Biochemist: The target is a thioredoxin domain-containing protein from Cyanophyceae, and the binder is a helical minibinder of 67 residues.

The target sequence is: MSLPLAALLLTVGSSQPVGLPGLVSVGAPPRIPATAGWVAQKQTGALAPSLQGRPVVVDIYASWCPACRTIAPTLRSLQQSKAGKATFVTLDVSDAATLKASRERARALGLGAFLEANRSQTSLVAVIDPATGTTAKTFRASTDAAAYTAAINKVQAMIRR

The starting binder is: DEEKLLKKLMKEIKKDYKKGKLDAEEYEEFMFLSNDLTSGDDDSEEEFEEFMKKNPKFMEYYIKLNQ

Computed backbone of the complex, before any changes:
Amino acid sequence: MSLPLAALLLTVGSSQPVGLPGLVSVGAPPRIPATAGWVAQKQTGALAPSLQGRPVVVDIYASWCPACRTIAPTLRSLQQSKAGKATFVTLDVSDAATLKASRERARALGLGAFLEANRSQTSLVAVIDPATGTTAKTFRASTDAAAYTAAINKVQAMIRR
Amino acid sequence: DEEKLLKKLMKEIKKDYKKGKLDAEEYEEFMFLSNDLTSGDDDSEEEFEEFMKKNPKFMEYYIKLNQ
């Protein structure tokens, strides 16, 4: 299996990495939204049945993410204070194995599109209305527990209506 | 070998990030792509190469480590 680093090594003598730019410009960026926009987004609007009934708090975590360690005590405290009142989902993107597992789990929960859109934004925390899949509030590297609580309460009020 | 070179690249880039020399979003994307690359995911190689093409300062790390 030729890794990109190996390809770069093989072409160092010429000046440019292997002629990969041409391949990635085949008019098919990783996102081909035309057909996906019609079916996948409509189908993945609502989150999985297991997530219904409560606000969903999703965080993107990686072991190589310093901000993730900074917010961890805040998230832990929030999980305790909101036990039974909000559902917490951690999508771990630390390495290939955890990313693969997180992709499978996210798809099963209706969060597949969310994960792919935010996959490298570690320390991102989103408060989501599970009925619509709509993100009510997004945070990055935030230790503001009151702001998290306010977002959770807002979604809870939306659900109770 | 290739895996050892990638690990050394990640180590050097993480070191400079901790010193405040690198943008947080670029560092996060590099680390994500590098760790996904080691999985053998079909699209990961292409995405890593696109990132390196668009971010020549990261390519400079690679070039220096090969000297």

What does the site look like?

Structural biologist: Much of it is loops, which carry the target's W64, V93 to D95 and R119 to T122. Helices add P66, R69, A96, L99 and R103, and a strand adds R140, so hydrophobic side chains lie among several arginines. All the structures and outcomes here are computed, and experiments might show different effects on binding.

Biochemist: Let's call the best design so far the template, and compare each variant with it. How does S39L+E49K fare?

Structural biologist: It is expected to be a much weaker binder. In the template, S39 on helix 2 grazes the target's A96, and E49 on helix 3 grazes the target's P4. The variant has no reliable placement on the target, and this pair alone cannot tell us which swap is responsible.

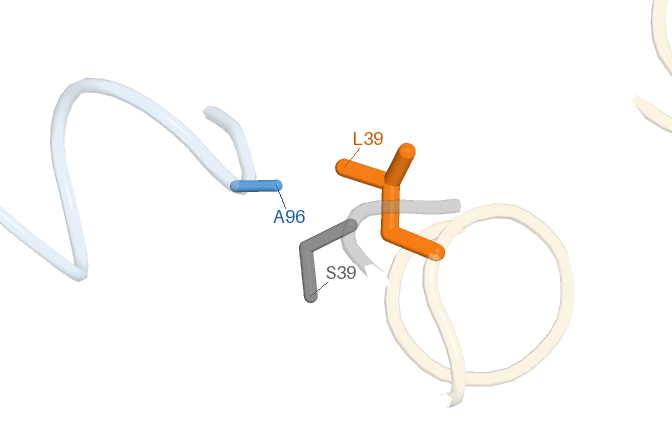
S39L near target A96, overlaid on the template's pose, with the old side chain gray, the new one orange and target residues blue. In every panel, a dashed line is a polar contact in that particular model; a bond that most other predictions lack is treated as absent in the text.

Biochemist: And S39L by itself?

Structural biologist: It also comes out far behind in the prediction, again with no dependable pose, so this swap is enough to do the damage. Serine is small and polar, and its light contact with the target's A96 may mark a gap too narrow for leucine.

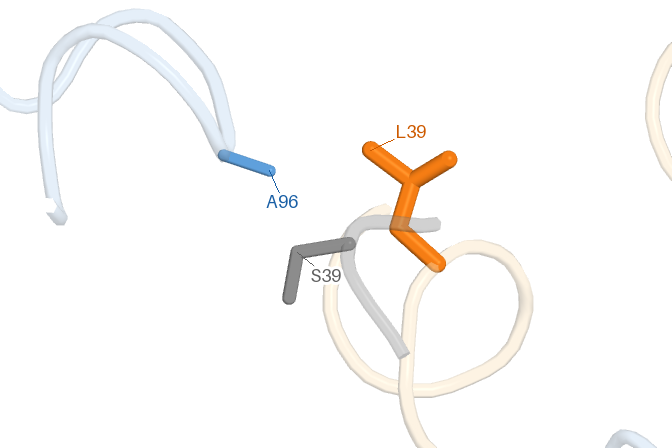
S39L alone, laid onto the template's pose beside target A96.

Biochemist: What does E47R do?

Structural biologist: It is predicted to be strongly deleterious. The binder's E47, on helix 3, forms a salt bridge with the target's R119. Arginine would put like charges together, a plausible reason why no convincing complex emerges.

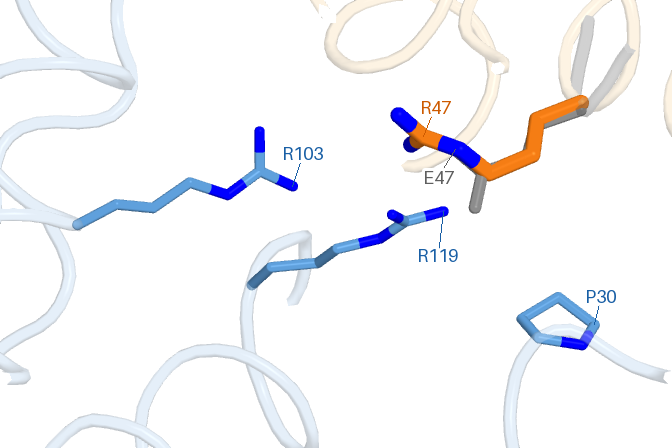
E47R overlaid on the template's pose, with target P30, R103 and R119.

Biochemist: How about E49Q?

Structural biologist: It underperforms in silico, and its pose is uncertain. Glutamine keeps roughly the shape of the binder's E49 but removes its charge. The faint contact with the target's P4 doesn't explain the loss, though negative charge may be generally useful against a site rich in arginine.

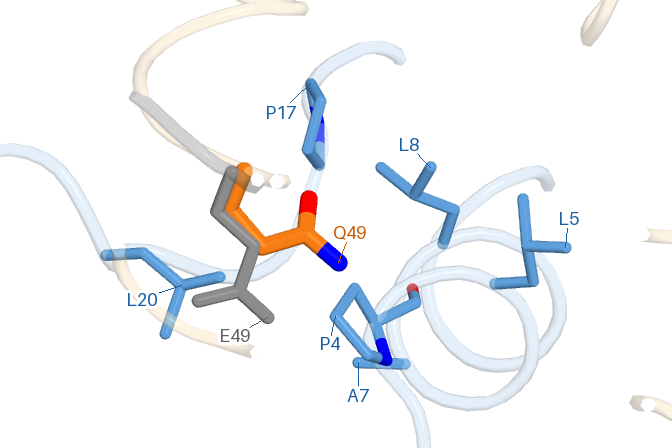
E49Q on the template's pose, with target residues including P4, L5 and L8.

Biochemist: What happens with Y27F?

Structural biologist: It is predicted to be neutral, so the template keeps Y27. This helix 2 tyrosine hydrogen-bonds to the backbone of the target's W64, whereas phenylalanine, lacking the hydroxyl, rests against that residue. The pose shifts: binder N35 gains a hydrogen bond to the backbone of target S94, and binder T38 meets target A96. Meanwhile, binder F32 and M59 lose their packing with target W64 and L8, respectively. The gains and losses may cancel.

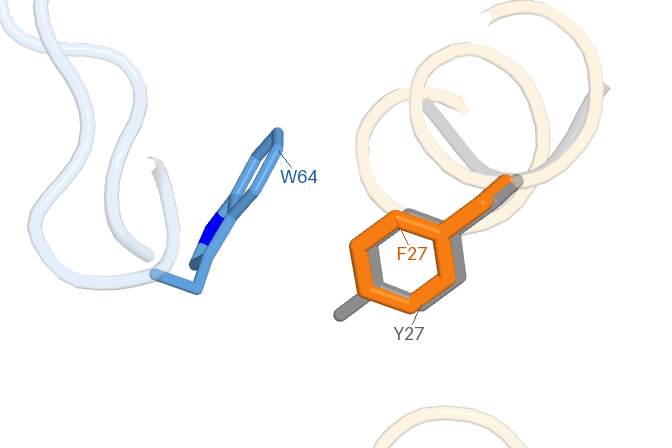
Y27F beside target W64.

Biochemist: And the pair E45F+N66Q?

Structural biologist: That is expected to be a weaker binder. The binder's E45 on helix 3 and N66 on helix 4 lie against the target's L3 and L9, respectively, near its N-terminus. Both swaps add bulk and one removes a negative charge, but I can't separate their effects, and the new contacts are too uncertain to describe.

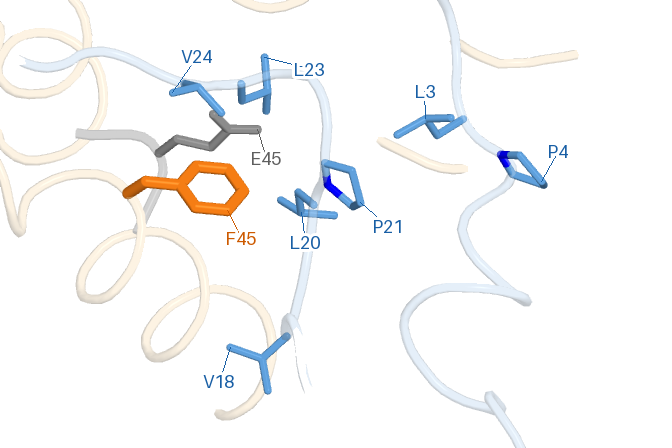
E45F with nearby target residues, including L3, P4 and L20.

Biochemist: What about L9F in the binder?

Structural biologist: It comes out level in the prediction and isn't carried forward. Neither leucine nor phenylalanine at this helix 1 position keeps a lasting contact with the target. The pose shifts and binder N35 again finds the backbone of target S94, without a net benefit.

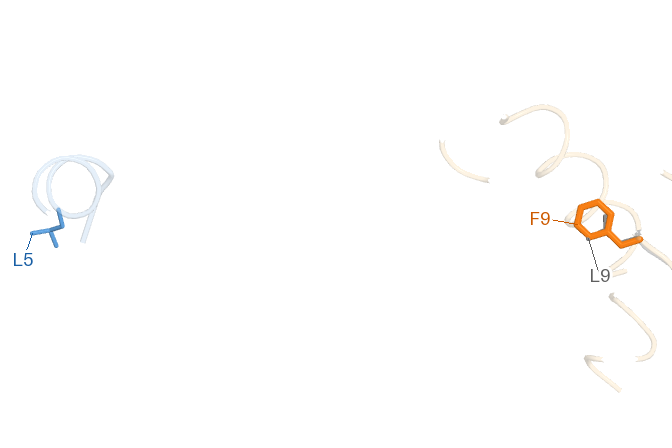
The binder's L9F swap, shown with target L5.

Biochemist: How does E3R+S34L compare?

Structural biologist: It underperforms by a wide margin in silico and cannot be placed with confidence. Neither the binder's E3 on helix 1 nor its S34 on helix 2 touches the target consistently in the template, so the contacts don't account for this. The charge reversal, the added hydrophobic bulk or both could be involved.

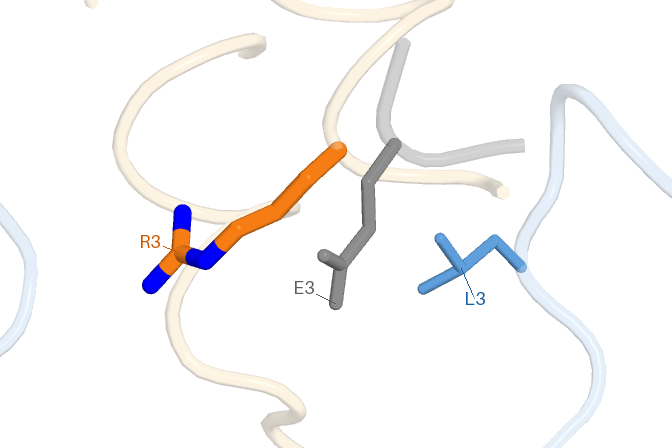
E3R superimposed on the template's pose, with target L3.

Biochemist: What is the result for F32W?

Structural biologist: A much weaker binder is expected. F32, on the binder's helix 2, nestles among the target's W64, V93, L99, R119 and S120. Tryptophan is also aromatic, but its larger ring system may not fit a space that suits phenylalanine, and no reliable pose appears.

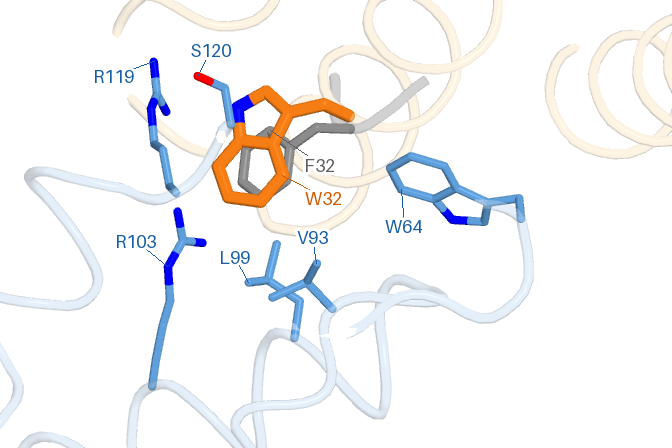
F32W among target W64, V93, L99, R103, R119 and S120.

Biochemist: And K18E?

Structural biologist: It comes out far ahead in the prediction and becomes the template. On helix 1, the binder's K18 has no stable partner on the target, and E18 only brushes the target's P66. That hardly explains so large a gain. My inference is electrostatic: exchanging a positive charge for a negative one should suit a surface bearing R69 and other arginines.

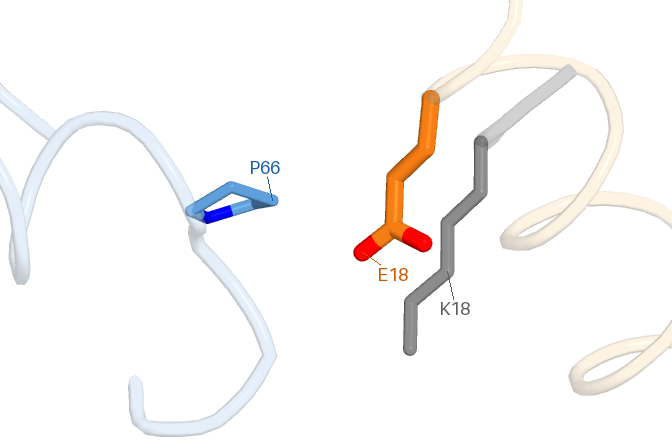
K18E next to target P66.

Biochemist: With E18 in place, what does E29L do?

Structural biologist: The swap is predicted to be highly deleterious. In the starting complex, E29 on the binder's helix 2 makes a salt bridge with target R119 and a hydrogen bond to target S120. Leucine can make neither, and the variant's placement becomes uncertain. This polar patch probably favors an acidic neighbor over a hydrophobic one.

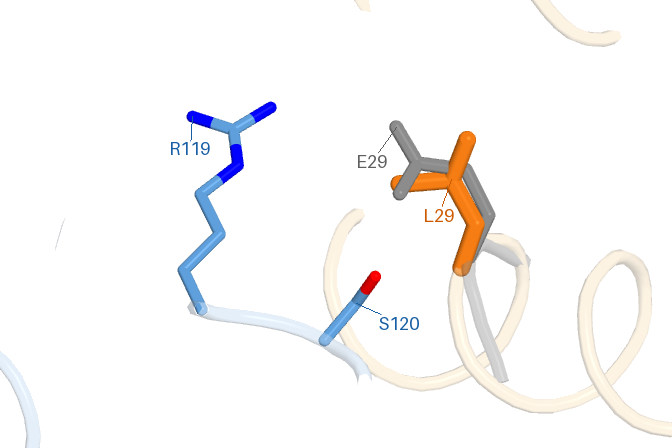
E29L laid onto the template's pose near target R119 and S120.

Biochemist: How does M31V turn out?

Structural biologist: It falls far behind in the prediction, with no trustworthy pose. The binder's M31, on helix 2, leans against the target's W64. Valine is hydrophobic too, but it is shorter and branches close to the backbone, so it may fail to reach the ring or may destabilize the helix.

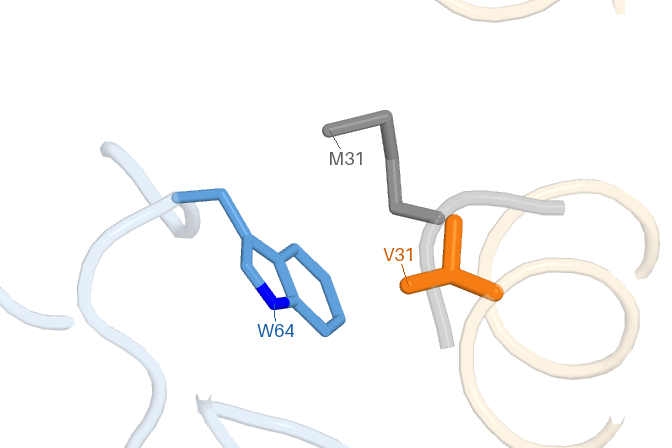
M31V beside target W64.

Biochemist: What about K14E+T38L?

Structural biologist: It outperforms the template in silico, and both swaps are carried forward. On helix 1, the binder's K14 only skims the target's W64, while E14 packs against it. On helix 2, L38 touches the target's A96 as lightly as T38 does.

Elsewhere, binder E18 gains a salt bridge with target R69, binder Y27 packs against target W64, and binder N35 hydrogen-bonds to the backbone of target S94. Binder F32 loses its contact with W64, and binder E29 loses its bonds to target R119 and S120, so those particular bonds appear dispensable here. The extra negative charge may help, but neither swap can be credited alone.

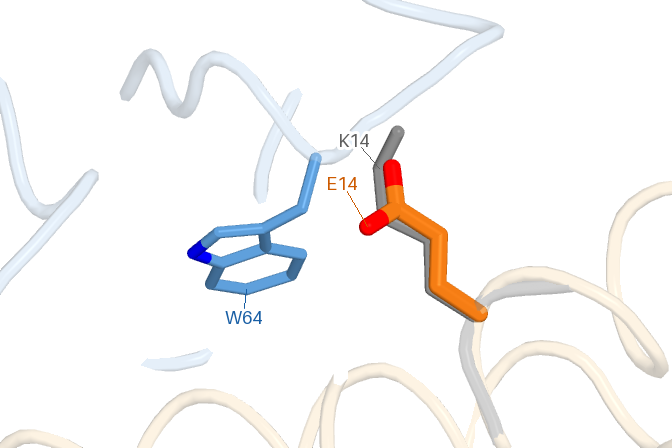
K14E near target W64, with the previous binder laid onto the new pose.

Biochemist: What does A24Q do on that template?

Structural biologist: It is predicted to be beneficial, and the template takes it on. The binder's A24, on helix 2, has no persistent target contact, whereas the longer, polar glutamine just reaches the target's R140. Binder E28 also gains packing against target S120. The benefit may come from a closer fit in this region.

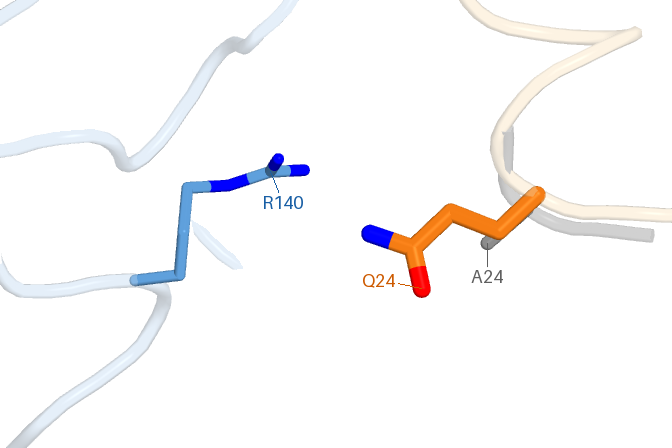
A24Q beside target R140.

Biochemist: And F32Q?

Structural biologist: It is expected to be a far weaker binder, with no well-defined pose. In this template, the binder's F32 sits against the target's L99, R119 and S120, and glutamine gives up that flat hydrophobic surface. Taken with F32W, this suggests that both the size and the nonpolar character of phenylalanine matter.

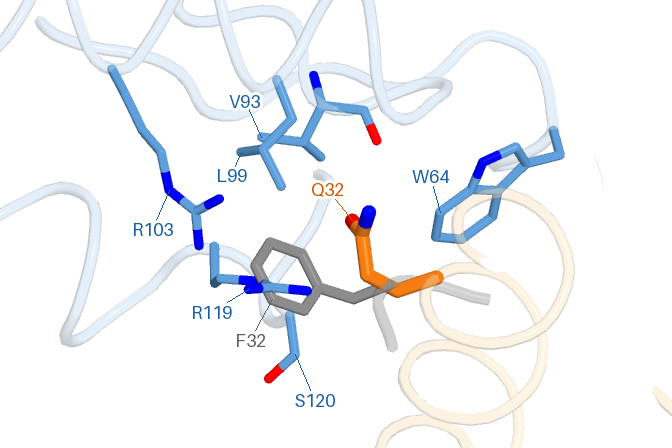
F32Q among target W64, V93, L99, R103, R119 and S120.

Biochemist: How does Q24D+E47A fare?

Structural biologist: It comes out behind in the prediction, so the template stands. The binder's Q24 loses its light touch on target R140, its E47 loses the salt bridge to target R119, and neither replacement finds a steady partner. Binder E28 also stops packing against target S120. This fits the results for A24Q and E47R, though either swap could be responsible.

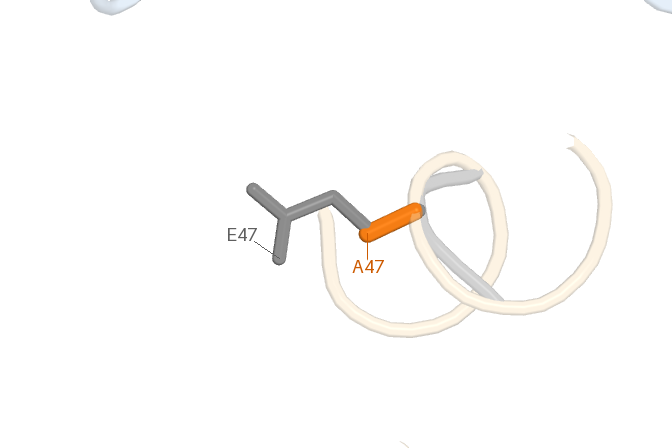
E47A with the template laid onto the variant's pose, and no target residue close enough to draw.

Biochemist: Which design is best overall?

Structural biologist: The one carrying K14E+K18E+A24Q+T38L. It is expected to be a much stronger binder than the start, and its interface is predicted with confidence.

Its sequence is: DEEKLLKKLMKEIEKDYEKGKLDQEEYEEFMFLSNDLLSGDDDSEEEFEEFMKKNPKFMEYYIKLNQ

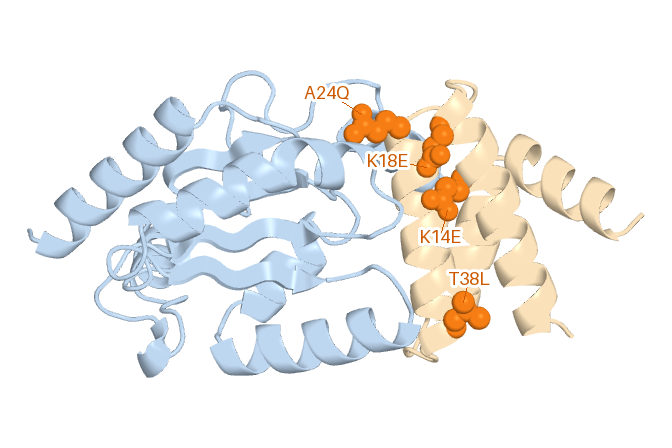
The whole final complex, with the target pale blue, the binder pale orange and side chains that differ from the start as orange spheres.

Biochemist: So what does this target want from a binder?

Structural biologist: The predictions favor closely fitted packing surrounded by acidic residues, with helix 2 carrying most of the interface. The binder's Y27, E28 and M31 gather around target W64, joined by E14 from helix 1, while binder Y17 covers target P66. Binder F32 lies against target L99, R119 and S120, and binder N35 bonds to the backbone of target S94. Around these, salt bridges join binder E18 to target R69, E28 to R140, D36 and D41 to R103, and E47 to R119.

In the binder, the predictions favor phenylalanine at 32, the reach of methionine at 31 and a small side chain at 39, facing target A96. They also favor glutamate at 18, 29, 47 and 49 and glutamine over alanine at 24, while either tyrosine or phenylalanine serves at 27. They argue against positive charge at 18 or 47, leucine at 29 or 39, valine at 31, and a larger or more polar side chain at 32.